The target is a TetR family transcriptional regulator from Gammaproteobacteria.

Target sequence: MSWPATQRAATRQRILESAARLFALEGFERVSIEAITREAGLTRGAFYHHFSSKTELYGEAIQVAARQGGQLLEQAGAGGLRRLVESYLCMEHRDGGRMCCPLAFLATDAARQDAAIRGSYTRTFEAFVARLEAGMPATATGARLRALQVAVGMIGGLALARAVDDAELAEEILAACQTGCLSLLE

Starting minibinder: SIADFFDDEAEDIVKEFKDGSEAGRFAAQLFFFLVVFFFSEFVDDNGDDDDDDVSSFLSIFRR

The two are predicted to dock like this:
Amino acid sequence: MSWPATQRAATRQRILESAARLFALEGFERVSIEAITREAGLTRGAFYHHFSSKTELYGEAIQVAARQGGQLLEQAGAGGLRRLVESYLCMEHRDGGRMCCPLAFLATDAARQDAAIRGSYTRTFEAFVARLEAGMPATATGARLRALQVAVGMIGGLALARAVDDAELAEEILAACQTGCLSLLE
Amino acid sequence: SIADFFDDEAEDIVKEFKDGSEAGRFAAQLFFFLVVFFFSEFVDDNGDDDDDDVSSFLSIFRR
């Protein structure tokens, strides 16, 4: 076993995780290589030993997250999907303690964008629906229709809860949508 | 499989992203958030790390 190879793999993982955190918090464009190396406790030169660019790094973060997420969702079954609905339609997501889901944030604005941006929104929305559909019980009739209804309830519920300035009304919206979405997952 | 579906979708998204178009960059960021937000909720929070780096990666996004 080579000590440099084991240390190199661990360092590469640190860079990847530091970058992924920053990308999720600030978005691809606003994150600098300097910020990533500072977060990881490394130099800029050390970064380039492992990755050729911020673009390569972001691409790998996407692939690793998608692979792990798909495996976890597959293992979680119907119970996991209920937890997803509950964690999505909550005051913490409404209040922005983490990044707000861009499907909800941009839902009305997407219609005013150019064709490329609308296409990107559509593809992301279709991926979201496909994920919900794949998580439906095997015995469910109308899985696609139910998935669409859950997606609309989640996206619409969050978007409206964020739009209103009355916290009690926001809680009521989220709870109503939660109830409807959870009933569709049976 | 569900895992294969997301692997294939990520591959397509990353390919468009690396082509450098503004639409590809936008799609990549929407997809990344979708994956990070939704799947971090499935990560075991007991601190158990007896699997490979798959389960530990998404744990960095937990509250």
């Amino acid at each position: 076993m080579s000590w440099p190879a084991t240390q190199r793999a661990a360092t590469r993982q640190r860079i990847l995780e530091s970058a992924a955190r920053l990308f999720a918090l600030e978005g691809f464009e606003r994150v600098s290589i300097e910020a990533i190396t500072r977060e990881a406790g490394l130099t800029r030169g050390a970064f380039y030993h492992h990755f050729s660019s911020k673009t390569e790094l972001y691409g790998e973060a996407i692939q690793v997250a998608a692979r792990q997420g798909g495996q976890l969702l597959e293992q979680a079954g119907a119970g996991g999907l209920r937890r997803l609905v509950e964690s999505y339609l909550c005051m913490e997501h409404r209040d922005g303690g983490r990044m707000c889901c861009p499907l909800a944030f941009l839902a009305t604005d997407a219609a005013r964008q150019d064709a490329a941006i609308r296409g990107s929104y559509t593809r992301t929305f279709e991926a979201f629906v496909a994920r919900l559909e794949a998580g439906m019980p095997a015995t469910a009739t109308g899985a696609r229709l139910r998935a669409l209804q859950v997606a609309v309830g989640m996206i619409g519920g969050l978007a409206l809860a964020r739009a209103v300035d009355d916290a009690e009304l926001a809680e009521e919206i989220l709870a109503a949508c939660q109830t409807g979405c959870l009933s569709l997952l049976e | 499989s569900i895992a294969d579906f997301f692997d294939d979708e990520a591959e397509d998204i990353v390919k468009e992203f690396k082509d450098g178009s503004e639409a590809g960059r936008f799609a990549a960021q929407l997809f990344f958030f979708l994956v990070v937000f939704f799947f971090s909720e499935f990560v075991d929070d007991n601190g158990d790390d007896d699997d490979d780096d798959v389960s530990s990666f998404l744990s960095i996004f937990r509250r």

Every structure and outcome here is a computed prediction, and no binding has been measured.

## Positions 17, 38 and 58

Does a binder with isoleucine in place of Phe17, leucine in place of Phe38 and proline in place of Leu58 sacrifice predicted binding strength? Yes, a great deal.

The original residues anchor all three helices, against target Phe28, Tyr88 and Ala65 among others. The mutant cannot be placed reliably. Proline may disrupt the third helix, but its effect is not isolated.

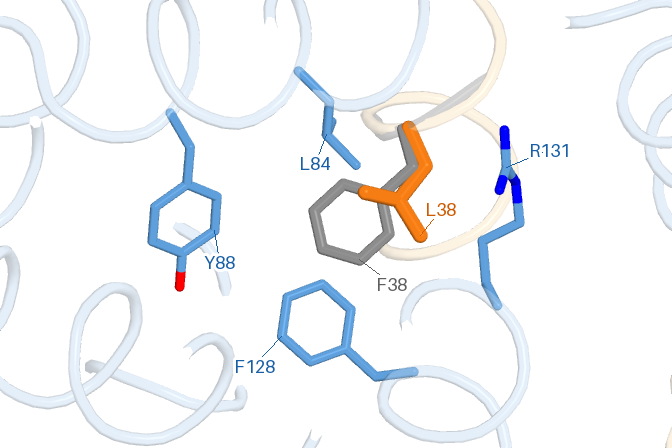
Leucine in place of Phe38 near target Leu84, Tyr88 and Phe128, with the old side chain gray, the new orange and the target's residues blue. Each close-up shows one of several predicted models, with close polar atoms joined by dashes; only those that persist from model to model count as bonds in the text.

## Positions 12 and 41

Up, down or flat: where does predicted binding go with leucine in place of Asp12 and glutamine in place of Glu41? Flat.

Leu12 only grazes target Arg123. Gln41 stays against target Ser87 but loses a salt bridge to Arg98 and a backbone hydrogen bond to Arg83, suggesting neither is essential.

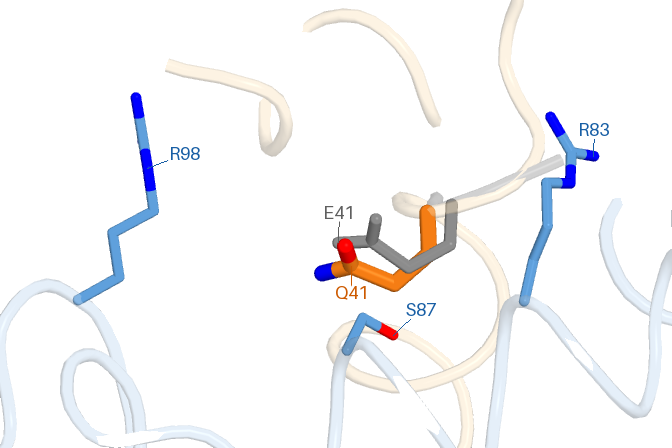
Glutamine in place of Glu41, with target Arg83, Ser87 and Arg98.

## Positions 33 and 61

With methionine in place of Phe33 and glutamine in place of Phe61, is binding predicted to be tighter or looser than the baseline's? Looser.

Phe33 lies along target residues Met99 to Pro102, and Phe61 covers target Ala20 and Ala24. No trustworthy pose emerges without them, so either substitution could be responsible.

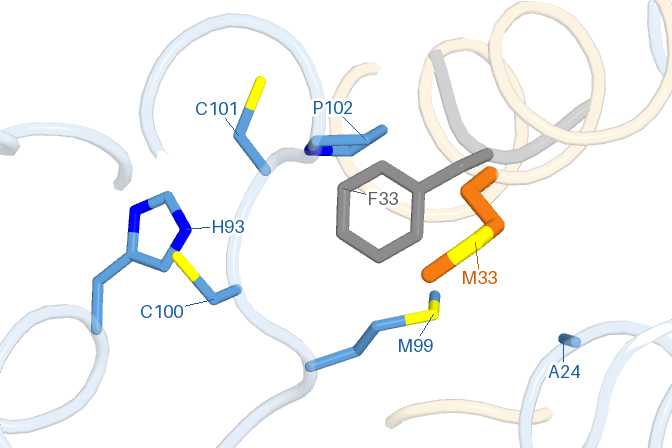
Methionine in place of Phe33, with target Met99 to Pro102.

## Positions 23 and 58

Do valine in place of Ala23 and phenylalanine in place of Leu58 cost predicted strength? Yes, they do.

Val23 keeps target Ala116 but loses the backbone hydrogen bond to Ser120, which binder Ala27 also leaves. Phe58 reaches further, to target Gly69 and Leu72. The added bulk may unsettle the second helix.

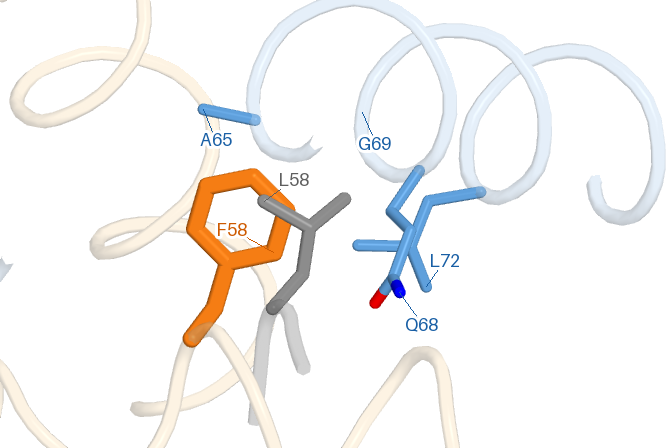
Phenylalanine in place of Leu58, with target Ala65, Gln68, Gly69 and Leu72.

## Positions 3, 33 and 53

Is modelled binding up, down or flat with serine in place of Ala3, valine in place of Phe33 and threonine in place of Asp53? Down.

Ser3 loses target Gln71 and a backbone hydrogen bond to Glu74, while the shorter Val33 misses target Cys100 and Cys101. Position 53 has little contact to lose, making the other two likelier causes.

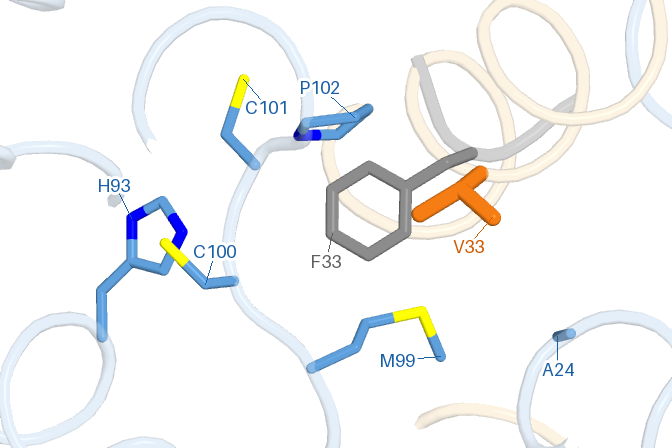
Valine in place of Phe33, with target Met99 to Pro102.

## Positions 33 and 54

Would you expect tighter or looser binding with arginine in place of Phe33 and threonine in place of Val54? Tighter, by prediction, and this mutant becomes the baseline.

Arg33 still rests on target Pro102 and adds a hydrogen bond to the backbone of Arg98. A long chain with a polar tip plausibly suits this loop. Thr54 lets go of target Gln68, while binder Leu34 gains target Leu103. Neither substitution can take sole credit.

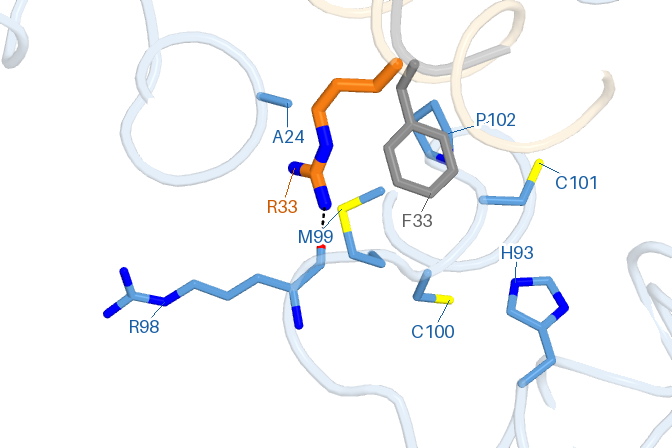
Arginine in place of Phe33, with target Arg98 to Pro102.

## Positions 25, 42 and 57

Do leucine in place of Arg25, leucine in place of Phe42 and alanine in place of Phe57 sacrifice predicted strength? Yes, it falls.

Leu25 cannot keep the salt bridge to target Glu29, and Leu42 loses target Leu72 and Gly80. Ala57 abandons a broad target patch that includes Leu16, Ala20 and Val64, probably the costliest loss.

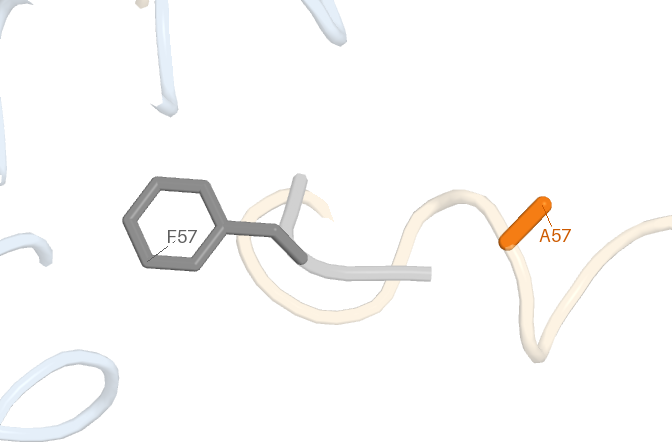
Alanine in place of Phe57, with the old binder overlaid on the new pose.

## Position 39

Up, down or flat: what does glutamine in place of Phe39 do to computed binding? Down, sharply.

The ring lies against target Gly69 and Leu73, whereas glutamine only skims that helix. Glycine leaves room that a large nonpolar group seems better able to fill.

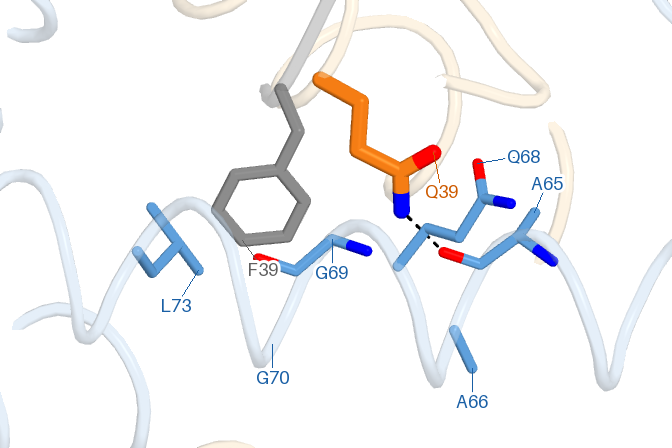
Glutamine in place of Phe39, with target Ala65, Gln68, Gly69 and Leu73.

## Position 32

Does valine in place of Phe32 make predicted binding tighter or looser? Far looser.

Phe32 sits between two target helices, among Ala20, Phe23, Ala24, Tyr58, Ala61, Ile62 and Ala65. Valine is presumably too small for this hydrophobic pocket, and the mutant finds no dependable pose.

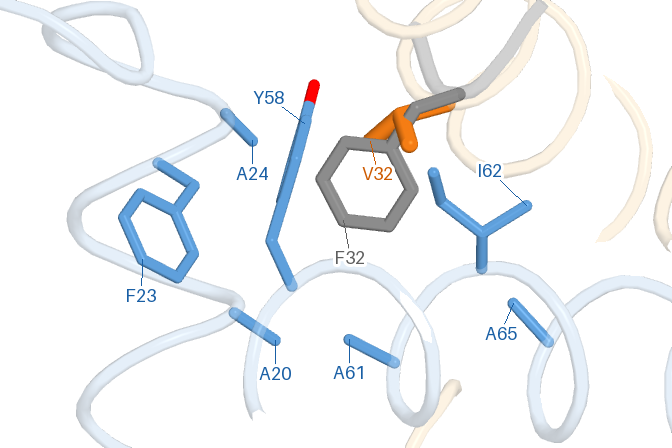
Valine in place of Phe32, with target Phe23, Tyr58 and Ile62.

## Positions 28, 30 and 43

Is predicted strength lost with glutamate in place of Ala28, valine in place of Leu30 and alanine in place of Val43? Yes, heavily.

In the baseline, Leu30 meets target Pro102, Tyr121 and Thr124, Ala28 brushes target Tyr58 and Ile62, and Val43 grazes target Leu72. The mutant's placement is uncertain, so a buried charge at 28 or lost reach at 30 remains a guess.

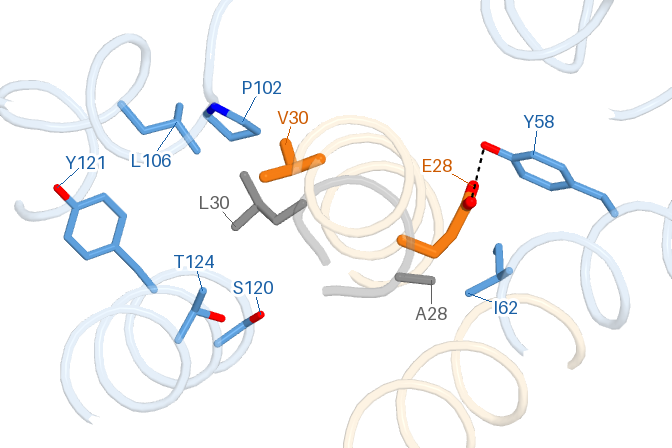
Valine in place of Leu30 and glutamate in place of Ala28, with target Tyr58, Ile62, Pro102 and Tyr121.

## Position 11

Does lysine in place of Glu11 send modelled binding up, down or nowhere? Essentially nowhere.

Both side chains only brush target Gln63, which may be why reversing the charge matters little.

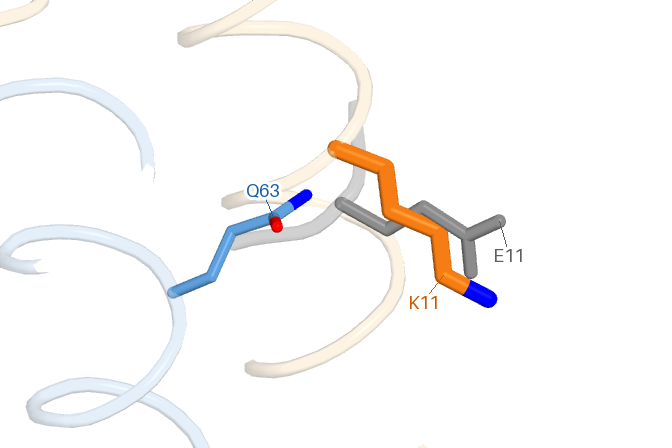
Lysine in place of Glu11, with target Gln63.

## Positions 29, 35 and 37

Is predicted binding tighter or looser with aspartate in place of Gln29, leucine in place of Val35 and tyrosine in place of Phe37? Tighter, and all three join the baseline.

Where Gln29 hardly reaches target Tyr58, Asp29 hydrogen-bonds to it and to the backbone of target Phe28. Leu35 extends from target Ala65 to Ala66. Tyr37 trades target Tyr88, His93 and Cys101 for Met99. The new hydrogen bonds are a plausible cause, though untested alone.

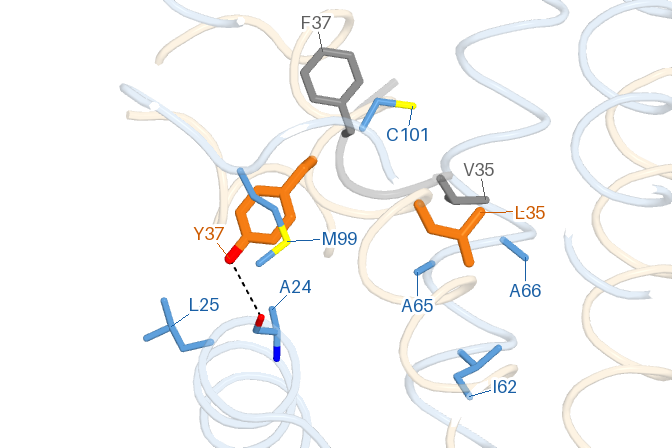
Tyrosine in place of Phe37 and leucine in place of Val35, with target Ala65, Ala66 and Met99.

## Position 38

Does leucine in place of Phe38 sacrifice predicted strength? No, strength improves, and this is the new baseline.

Leu38 keeps target Phe128 and exchanges Leu84 and Tyr88 for Arg131. The smaller side chain may let its neighbours settle: binder Leu34 gains target Phe128, and Arg33 regains target Pro102. The first mutant also carries Leu38, so its loss probably reflects its other substitutions or its different background.

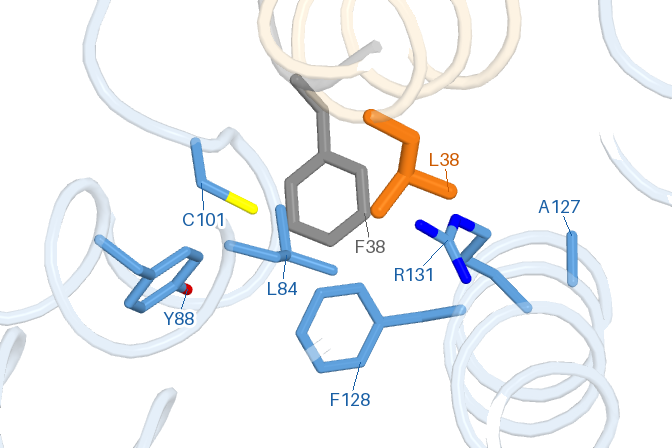
Leucine in place of Phe38, with target Leu84, Tyr88, Phe128 and Arg131.

## Positions 25 and 53

Up, down or flat: how does predicted binding respond to glutamate in place of both Arg25 and Asp53? Flat.

Glu25 puts a like charge beside target Glu29 but still touches Phe28, so the salt bridge appears dispensable. Position 53 makes no lasting contact either way.

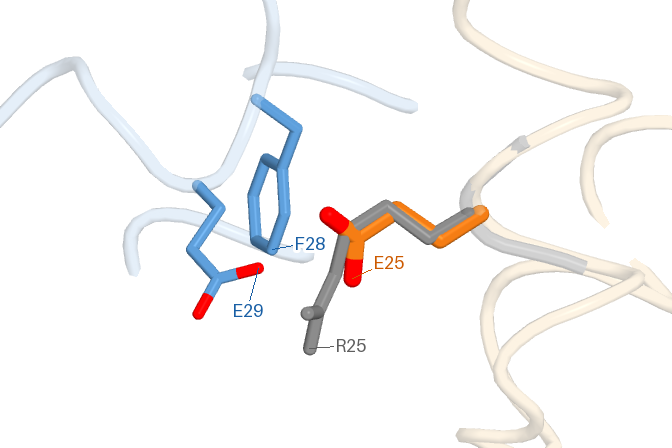
Glutamate in place of Arg25, with target Phe28 and Glu29.

## Positions 32, 39 and 63

Would you expect tighter or looser binding with leucine in place of both Phe32 and Phe39, and lysine in place of Arg63? Much looser, as modelled.

Leu32 stays in the pocket but loses target Ala20, Ala61 and Ala65. Leu39 keeps target Gly69, and Lys63 just grazes target Arg98. As with valine, an underfilled pocket at 32 is the likeliest explanation.

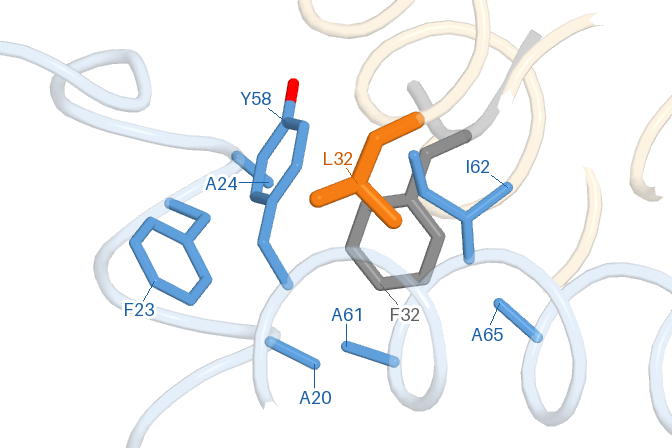
Leucine in place of Phe32, with target Ala20, Phe23, Tyr58, Ala61 and Ala65.

## Positions 7, 17 and 25

Do glutamate in place of Asp7, leucine in place of Phe17 and glutamate in place of Arg25 cost predicted strength? No, it is roughly preserved.

Glu7 still meets target Arg67, and Leu17 keeps target Phe28, Thr55 and Tyr58. Glu25 again seems tolerated beside target Glu29. The baseline stays.

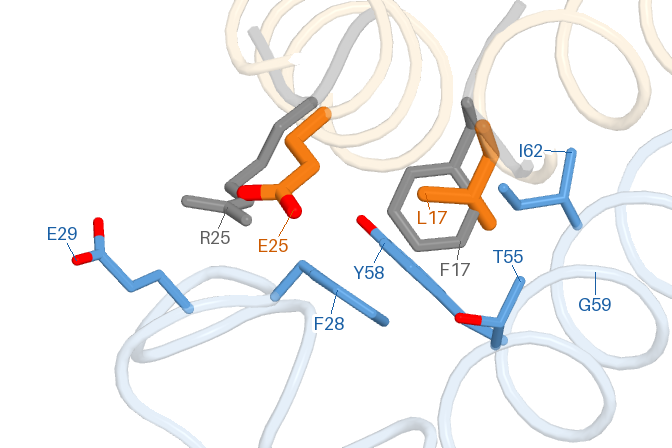
Leucine in place of Phe17 and glutamate in place of Arg25, with target Phe28, Glu29, Thr55 and Tyr58.

## Positions 53 and 60

Is computed binding up, down or flat with glutamate in place of Asp53 and threonine in place of Ile60? Flat.

Glu53 finds no steady partner. Thr60 keeps target Glu17 and loses Ala20, apparently a minor contact.

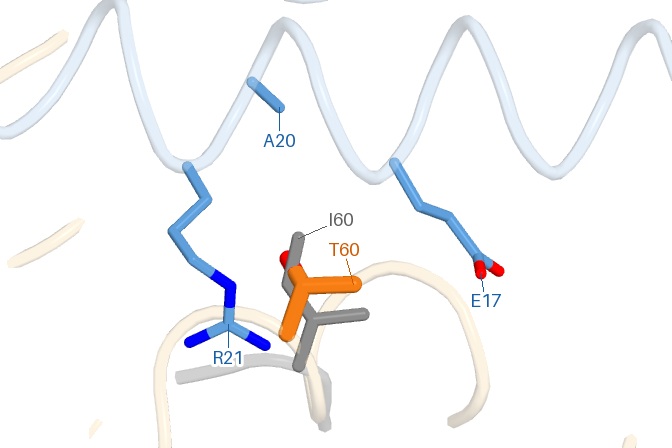
Threonine in place of Ile60, with target Glu17, Ala20 and Arg21.

## Positions 9 and 17

Do aspartate in place of Glu9 and leucine in place of Phe17 tighten or loosen predicted binding? Neither; it is about the same.

Position 9 swaps a glancing contact with target Arg123 for a salt bridge to Arg131, perhaps offset by packing lost at binder Ile2 and Ala3. Leu17 again keeps the ring's partners, and neither substitution is carried forward.

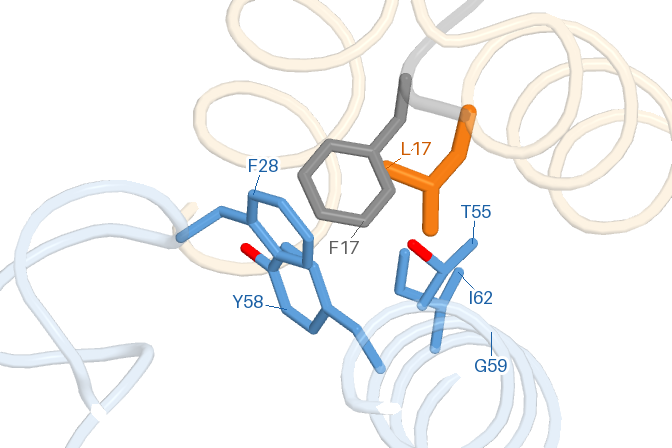
Leucine in place of Phe17, with target Phe28, Thr55 and Tyr58.

## What the target wants

The best design carries Asp29, Arg33, Leu35, Tyr37, Leu38 and Thr54. It is predicted to bind far better than the starting design, with a confidently modelled interface.

Final sequence: SIADFFDDEAEDIVKEFKDGSEAGRFAADLFFRLLVYLFSEFVDDNGDDDDDDTSSFLSIFRR

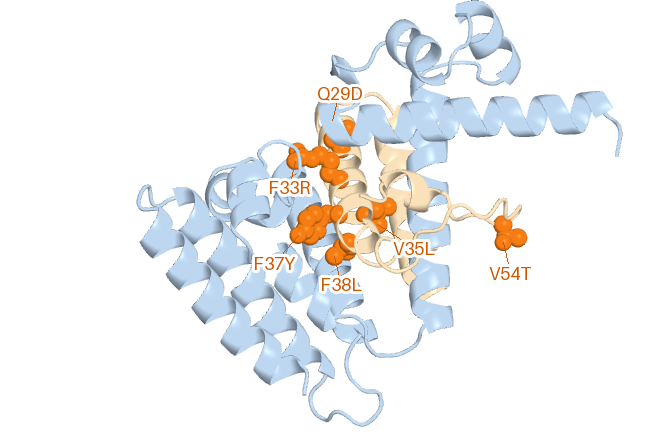
The final complex, with the target pale blue, the binder pale orange and side chains changed from the start as orange spheres.

The predictions favor a hydrophobic core on the binder's second helix. The clearest cases are Phe32 in the pocket around target Phe23 and Tyr58, Phe39 over target Gly69, and the smaller Leu38 against target Phe128. Leu30, Leu35 and the third helix's Phe57 also look useful, though that evidence comes from combined substitutions.

Around this core, they favor side chains that form hydrogen bonds, again without isolating any. In the final model, Asp29 bonds to target Tyr58 and the Phe28 backbone, Arg33 to the target's Cys100 backbone, and Tyr37 to target His93.

Charge at binder positions 11, 25 and 41 appears to matter little, and leucine can serve at 17. The predictions argue against shrinking Phe32 or putting polar glutamine at 39 and, more tentatively, against proline at 58, a charge at 28, or smaller side chains at 30 and 57.